# Side-chain swaps in an antibody Fv modelled against Vairimorpha Sm protein F

The target was Sm protein F from Vairimorpha: MNTVQTENPKQFLNRLINKKIRIFLKWGQYYEGVLIEFDKYFNFVLSECKEYDNEFINEMGSIFIRCNNVKTVQEILDL

The starting Fv, numbered sequentially along each chain, was: VH: EVKLEESGGGLVQPGGSMKLSCAASGFTFSDYWMNWVRQSPEKGLEWVAEIDTPSGDGAIYYAESVKERFTILRDDSKSSVYLQMNSLRAEDTGIYYCSRKMLLKPGIVTNGMDVWGAGTTVTVSS VL: DIQMTQSPTSLSASVGETVTITCRTSENIYGLLTWYQQKQGKSPQVLVYNANKLFDGVPSRFSGSGSGTQYSLKINSLQPEDFGTYYCQHKSLGRSTFGGGTKLEIK

Backbone model:
């Protein structure tokens, strides 16, 4: 039996500060980078960001991603 | 031609109020975050406020030095951004620029301002 | 608040020289740094964004570099139109600071 998760979006994002994450946009592109900052509107600042559309497209450096375009946010667990 | 034109500056006494306007043309105004930046000999360039697009979350940010005294507003039907300034102080004196935040792709912005107006001068003095 | 220290405050150089202007920050700004040029009587114009990305239409003699707390703008082979004042800027969500400027004058 799984325990009930009580982590809200703000708690989830706070523990991801300074960690590598993946953000999927609603139209299929995704970005991988280090989460530097987010605000109360859930806009994101990523550093060392790379852009993908099934395959690598571009190195973006530091970018701002607006919440209303985000589908999902994932922690990247490198092995 | 992409253009920003500020207006509404002038002389005002301490404690007074003034509203600045910035008219935009030559681009899709509703896609862009807009900023006010001021410049004085004493402080140099100083960021004042930023406002997101209506289609975004409508995010609004202020510098601590102006918070609760200044209000940034936008009217996308007029392609305009405004700065309502209340309780003005001598240190608010300067040239006020309207600027546009650079858009890389839909939903992806960067930290630079790629278009600036010529500025409008505000003088707060008795 | 992030402190932004530009150096030098002023600089004299001849056409054809190469110059470097630096911007130091009080904390890591993760490359969230923009360089602007301001000619006398004009508003600022963007040169470099994201520390090292050249804005479209800016001559390739301009380049930006750096990371963490130290950033540089390099101008190769100065031209007459390059004289003016240069500013760095940090901006994140809800915070922004400009450097104090570097005035570049003809020798």
């Amino acid at each position: 039996m799984n325990t009930v998760q009580t982590e809200n979006p703000k708690q989830f994002l706070n523990r991801l500060i300074n960690k590598k994450i993946r953000i999927f946009l609603k139209w299929g592109q995704y970005y991988e980078g280090v989460l530097i900052e987010f605000d109360k509107y859930f806009n994101f600042v990523l550093s060392e960001c790379k852009e993908y559309d099934n395959e690598f497209i571009n190195e973006m450096g530091s970018i701002f991603i607006r919440c209303n375009n985000v589908k999902t946010v994932q922690e990247i667990l490198d092995l | 031609e992409v253009k920003l034109e500020e207006s509404g500056g002038g002389l005002v006494q301490p404690g007074g109020s003034m509203k600045l306007s910035c008219a935009a043309s030559g681009f899709t105004f509703s896609d862009y975050w807009m900023n006010w930046v001021r410049q004085s000999p004493e402080k140099g360039l100083e960021w004042v406020a930023e406002i997101d697009t209506p289609s975004g979350d409508g995010a609004i940010y202020y510098a601590e030095s102006v918070k609760e005294r200044f209000t940034i507003l936008r009217d996308d039907s007029k392609s305009s951004v405004y700065l309502q300034m209340n309780s003005l102080r001598a240190e608010d004196t300067g040239i006020y620029y309207c600027s546009r935040k650079m858009l890389l792709k839909p939903g992806i912005v960067t930290n630079g301002m790629d278009v600036w107006g010529a500025g409008t001068t505000v003088t707060v003095s008795s | 608040d992030i402190q932004m220290t530009q150096s030098p405050t002023s600089l004299s150089a001849s056409v054809g020289e190469t110059v470097t202007i630096t911007c130091r920050t009080s904390e890591n700004i993760y490359g969230l740094l923009t360089w602007y040029q301001q000619k006398q009587g004009k508003s600022p114009q963007v040169l470099v964004y994201n520390a090292n990305k050249l804005f479209d239409g800016v001559p390739s003699r301009f380049s930006g570099s750096g990371s963490g707390t130290q950033y540089s703008l390099k101008i190769n082979s100065l031209q007459p139109e390059d004289f003016g004042t240069y500013y760095c800027q940090h901006k994140s969500l809800g915070r922004s600071t400009f450097g104090g400027g570097t005035k570049l004058e003809i020798k």

All structures and binding outcomes described here were predicted in silico, not measured.

## VH p.Pro106Glu + VL p.Tyr30Arg + VL p.Leu32Arg

With these three swaps, computed binding went down, and the starting Fv remained the working design. In CDR-L1, Leu32 had rested against target Val45, Ser62 and Phe64, whereas Arg32 contacted Ile36 and Ser62. VL Arg30 formed a salt bridge with target Glu48 but lacked the tyrosine's backbone hydrogen bond to Ser62. VH position 106 stayed peripheral. Withdrawing leucine from a hydrophobic patch was a plausible cost, although no swap was isolated.

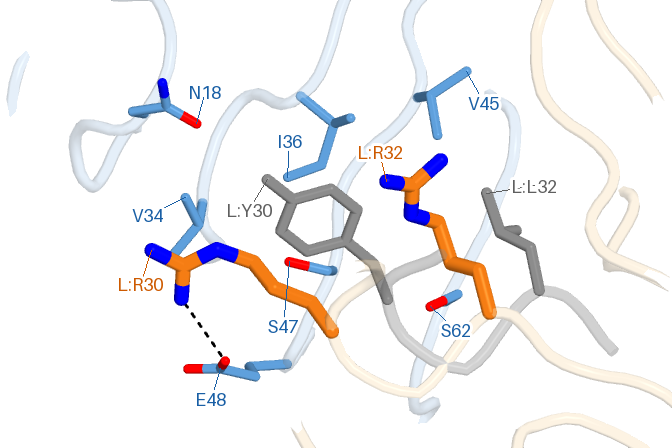
VL p.Tyr30Arg + VL p.Leu32Arg near target Ile36, Val45, Glu48 and Ser62, with old side chains in gray, new ones in orange and target residues in blue. Throughout, dashed lines are the polar contacts of just the one model drawn; a bond that most other predictions lack is treated as absent in the text.

## VH p.Lys105Leu

Leucine at VH 105 left predicted binding essentially unchanged and was not adopted. The CDR-H3 lysine had formed a salt bridge with target Glu51, while leucine only grazed Tyr31, Glu51 and Met60. The ion pair apparently contributed little, perhaps because pairing charges requires both to shed water.

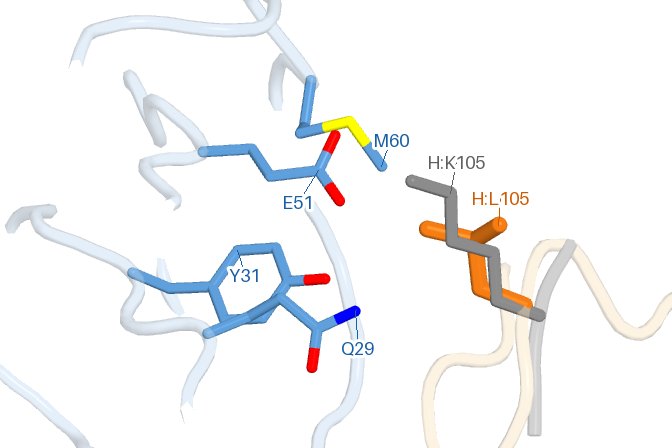
VH p.Lys105Leu beside target Tyr31, Glu51 and Met60.

## VH p.Ser55Ala + VL p.Lys53Arg + VL p.Lys91Gln

This combination outperformed the starting Fv in silico and became the working design. In CDR-L2, Arg53 kept the lysine's packing on target Met60 and added a hydrogen bond to the Glu59 backbone, a task suited to its guanidinium group. VH Ala55 preserved a backbone hydrogen bond to target Asn68, and VL position 91 remained at the fringe of Phe64. Elsewhere, VH Lys101 settled against target Phe64 and VH Thr110 bonded to the Ser62 backbone. The gain could not be assigned to one swap.

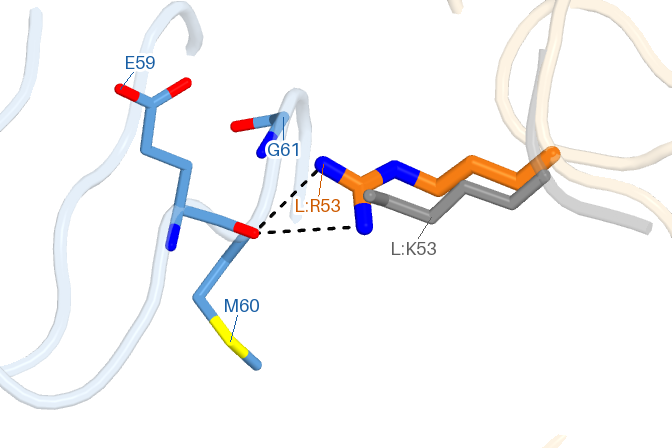
VL p.Lys53Arg beside target Glu59, Met60 and Gly61.

## VH p.Val109Phe

Phenylalanine at VH 109 was predicted to strengthen binding and was carried forward. Both residues made a main-chain hydrogen bond from CDR-H3 to target Phe64, but valine packed on Phe64 itself, whereas phenylalanine lay against Arg66. An aromatic ring can associate favorably with arginine's chain and flat cationic head. This may have outweighed the hydrogen bonds lost elsewhere, including that from VH Thr53 to target Arg66.

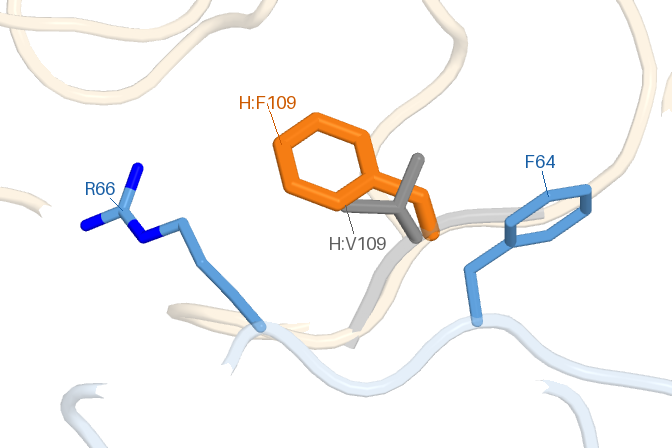
VH p.Val109Phe with target Phe64 and Arg66.

## VH p.Asp57Glu + VH p.Gly58Thr + VH p.Phe109Glu

These swaps produced no clear predicted gain or loss, so the working design stood. VH Glu109 retained the main-chain bond to target Phe64 and the packing on Arg66, to which it added a salt bridge. In CDR-H2, Glu57 still contacted target Tyr41 but lost the aspartate's packing on Cys67 and hydrogen bond to Asn43; position 58 stayed marginal. An acid might therefore serve beside Arg66, though opposing effects could have cancelled.

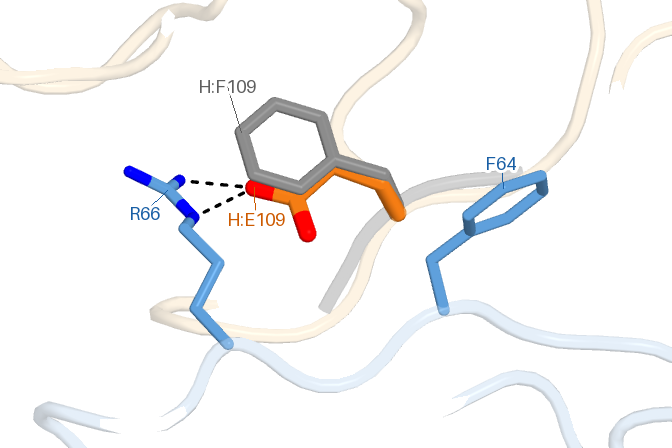
VH p.Phe109Glu with target Phe64 and Arg66.

## VH p.Asp31Tyr

Computed binding held level with tyrosine at VH 31, and the swap was set aside. Both aspartate and tyrosine merely brushed target Arg66 from CDR-H1, probably too distantly for charge or ring to matter.

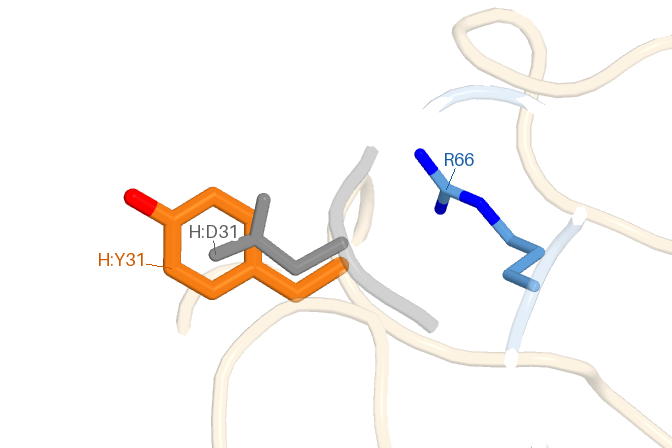
VH p.Asp31Tyr near target Arg66.

## VH p.Ala59Ile + VH p.Gly107Gln + VL p.Leu93Arg

The modelled interaction became far weaker with this trio, which was discarded. In CDR-L3, Leu93 had nestled among target Glu37, Phe38, Asp39, Asn43, Phe44, Val45 and Phe64. Arginine kept the backbone hydrogen bond to Glu37 and formed a salt bridge with Asp39, but abandoned the hydrophobic residues.

VH Gln107 replaced glycine's main-chain pairing with target Arg66 by other hydrogen bonds to Arg66 and Asn69. VH Ile59 still packed on target Tyr41, while neighboring VH Asp57 lost its hold on Tyr41 and Asn43. Any of these disturbances could have contributed, and the new polar contacts evidently did not compensate.

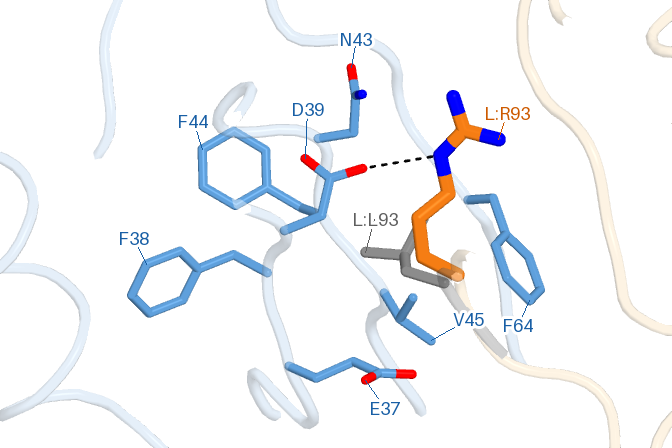
VL p.Leu93Arg among target Glu37, Phe38, Asp39, Val45 and Phe64.

## VL p.Ser92Asn

Asparagine at VL 92 performed about as well as serine in silico and was not retained. Serine had lightly touched target Glu37 and Phe64 from CDR-L3. Asparagine packed more closely on Glu37, without evident benefit.

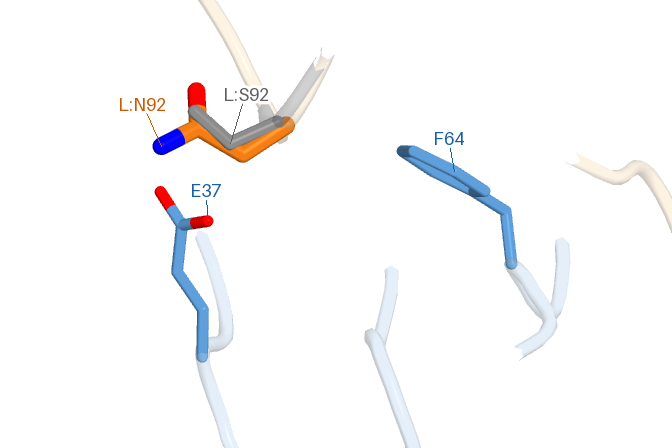
VL p.Ser92Asn near target Glu37 and Phe64.

## VH p.Leu104Ser

Serine at VH 104 made little difference to computed binding, and leucine was kept. That CDR-H3 leucine had only skimmed target Met60 and Ile63, and serine skimmed Met60 alone, so there was probably little hydrophobic burial to lose. A hydrogen bond from VL Asn50 to the target Met60 backbone also disappeared.

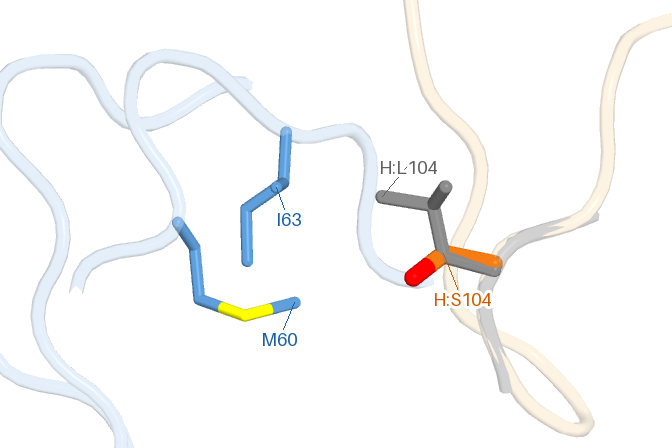
VH p.Leu104Ser near target Met60 and Ile63.

## VH p.Lys101Arg + VH p.Phe109Val + VL p.Tyr30Arg

This round brought a predicted loss, leaving the working design in place. VH Arg101 packed on target Phe64 as lysine had. VH Val109 returned to Phe64 and gave up the Arg66 contact, reversing an earlier favorable swap. VL Arg30 kept target Ile36 and hydrogen-bonded to Asn18, but again lacked the backbone bond to Ser62. The reversion was a likely contributor, and Arg30 may have added to the cost.

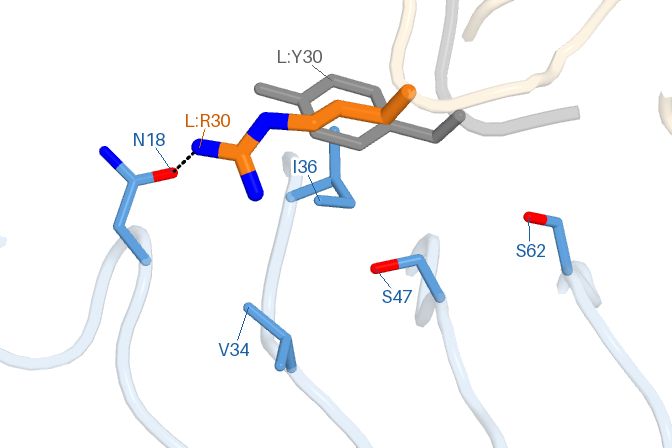
VL p.Tyr30Arg near target Asn18, Ile36 and Ser62.

## VH p.Asp57Phe + VH p.Ala59Trp + VL p.Leu93His

Together, these ring-bearing residues underperformed in silico and were dropped. VL His93 retained much of leucine's packing but lost target Phe38, Phe44 and the backbone bond to Glu37, suggesting that a polar ring fitted less well. VH Phe57 kept target Cys67 but lost Tyr41 and Asn43, while VH Trp59 packed on Tyr41. The salt bridge from VH Asp52 to target Arg66 also vanished, as did packing of VH Tyr61 on Tyr41, possibly through crowding in CDR-H2.

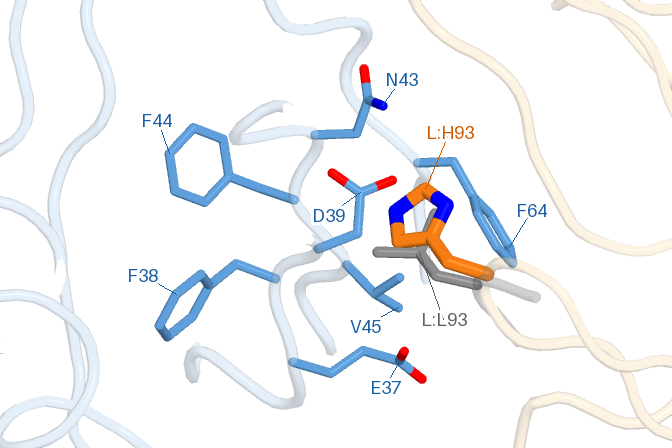
VL p.Leu93His among target Glu37, Phe38, Asp39, Phe44 and Phe64.

## VL p.Ser92Thr

With threonine at VL 92, the modelled interaction was much the same, so serine stayed. Both made only glancing contact with target Glu37 and Phe64, and the added methyl group apparently found nothing useful to pack against.

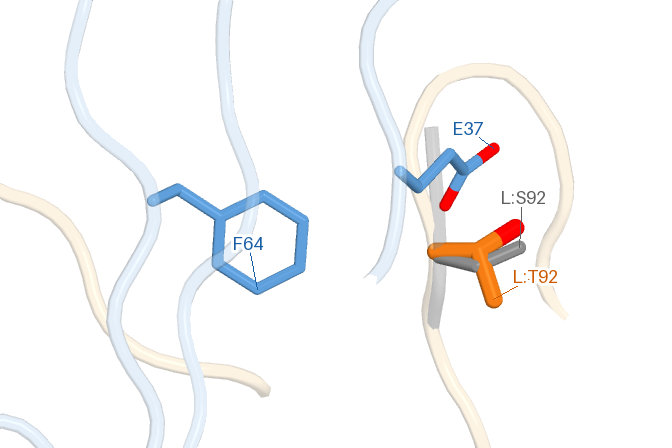
VL p.Ser92Thr near target Glu37 and Phe64.

## VH p.Ala59Tyr + VL p.Gln91Trp + VL p.Ser92His

These enlargements were predicted to weaken binding and were not carried forward. VL Trp91 packed on target Phe64 and VL His92 hydrogen-bonded to Glu37, where the earlier residues had scarcely reached. VH Tyr59 added target Cys67 to alanine's Tyr41 contact, but VH Asp57 lost Tyr41, Asn43 and Cys67. As with isoleucine and tryptophan, bulk at VH 59 coincided with lost contacts nearby. This suggested limited room, although none was tested alone.

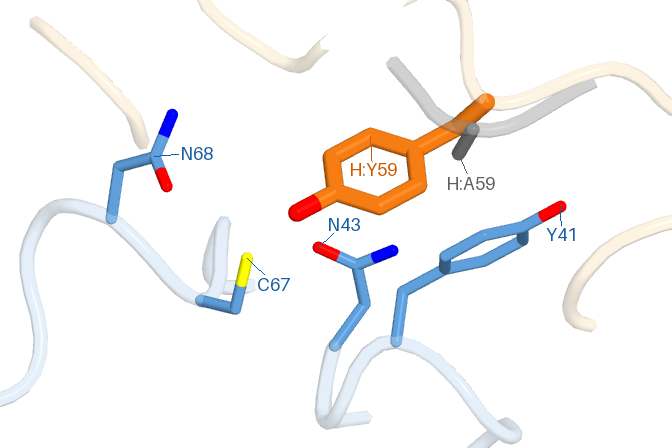
VH p.Ala59Tyr near target Tyr41, Asn43 and Cys67.

## VH p.Thr110Ser

Computed binding went up with serine at VH 110, and this variant became the working design. Threonine had grazed target Ser62 and Phe64 from CDR-H3, while serine grazed only Phe64. The contacts did not explain the gain. Removing a branch beside VH Phe109 may have eased the loop's conformation, but this was conjecture.

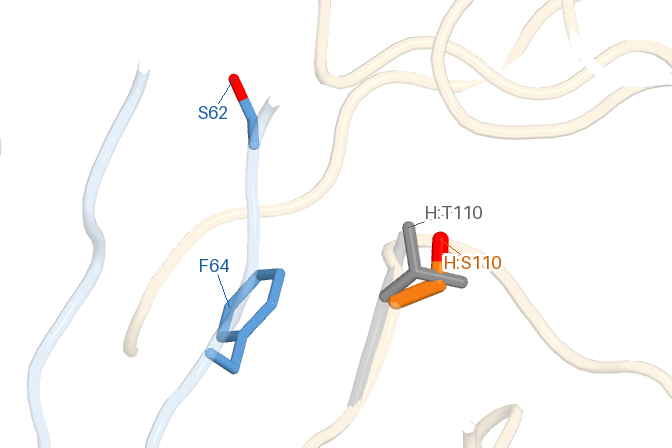
VH p.Thr110Ser near target Ser62 and Phe64.

## VH p.Lys105Tyr

Tyrosine at VH 105 was neutral in silico, and lysine remained. The salt bridge to target Glu51 became a hydrogen bond, packing on Glu51 persisted, and the ring also reached Met60. Taken with the leucine result, this suggested that the position did not require a positive charge.

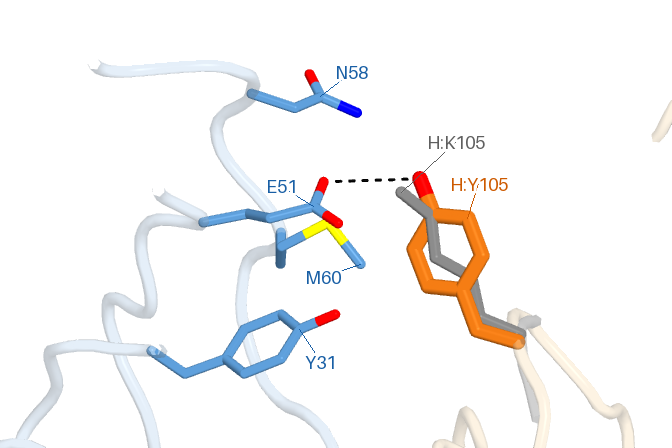
VH p.Lys105Tyr near target Tyr31, Glu51 and Met60.

## The resulting design and what the target wants

The best design carried VH p.Ser55Ala + VH p.Val109Phe + VH p.Thr110Ser + VL p.Lys53Arg + VL p.Lys91Gln. It showed a large predicted gain over the starting Fv, with a confidently modelled interface.

Its sequence was: VH: EVKLEESGGGLVQPGGSMKLSCAASGFTFSDYWMNWVRQSPEKGLEWVAEIDTPAGDGAIYYAESVKERFTILRDDSKSSVYLQMNSLRAEDTGIYYCSRKMLLKPGIFSNGMDVWGAGTTVTVSS VL: DIQMTQSPTSLSASVGETVTITCRTSENIYGLLTWYQQKQGKSPQVLVYNANRLFDGVPSRFSGSGSGTQYSLKINSLQPEDFGTYYCQHQSLGRSTFGGGTKLEIK

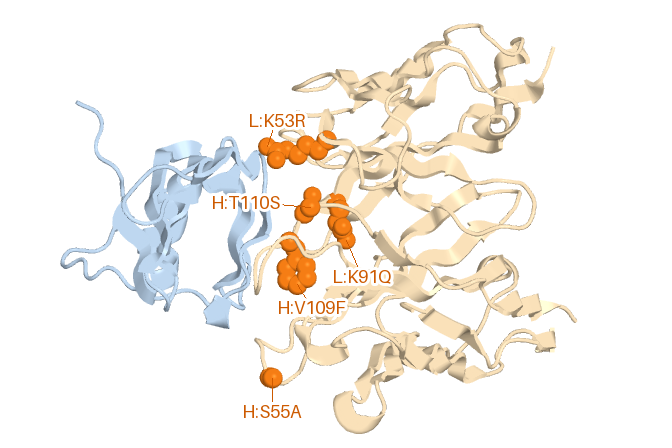
The whole final complex, with the target in pale blue, the binder in pale orange and side chains that differ from the start as orange spheres.

The predictions favored hydrophobic coverage of the target's strands: VL Leu93 and Leu32 around Val45 and Phe64, VL Tyr30 on Ile36, and VH Ile108, never varied, on Tyr31, Ile63 and Ile65. Main-chain hydrogen bonds from VH Gly107 and Phe109 held target Arg66 and Phe64. Arg66 was further enclosed by VH Trp33, the acidic Asp52 and Phe109, where a ring surpassed valine and glutamate remained a possibility.

Around target Tyr41, the models favored compact VH Asp57 and Ala59 alongside framework Tyr61. Serine was preferred to threonine at VH 110, and VL Arg53, bonded to the target Glu59 backbone, belonged to a favorable combination. VH 31, 104 and 105 and VL 92 tolerated the single swaps tried without predicted benefit.

On evidence from combined swaps, the predictions argued against arginine at VL 30, 32 or 93, histidine at VL 93, bulk at VH 59 and replacing VH Gly107. Above all, they favored keeping hydrophobic packing and backbone hydrogen bonds over trading them for new salt bridges.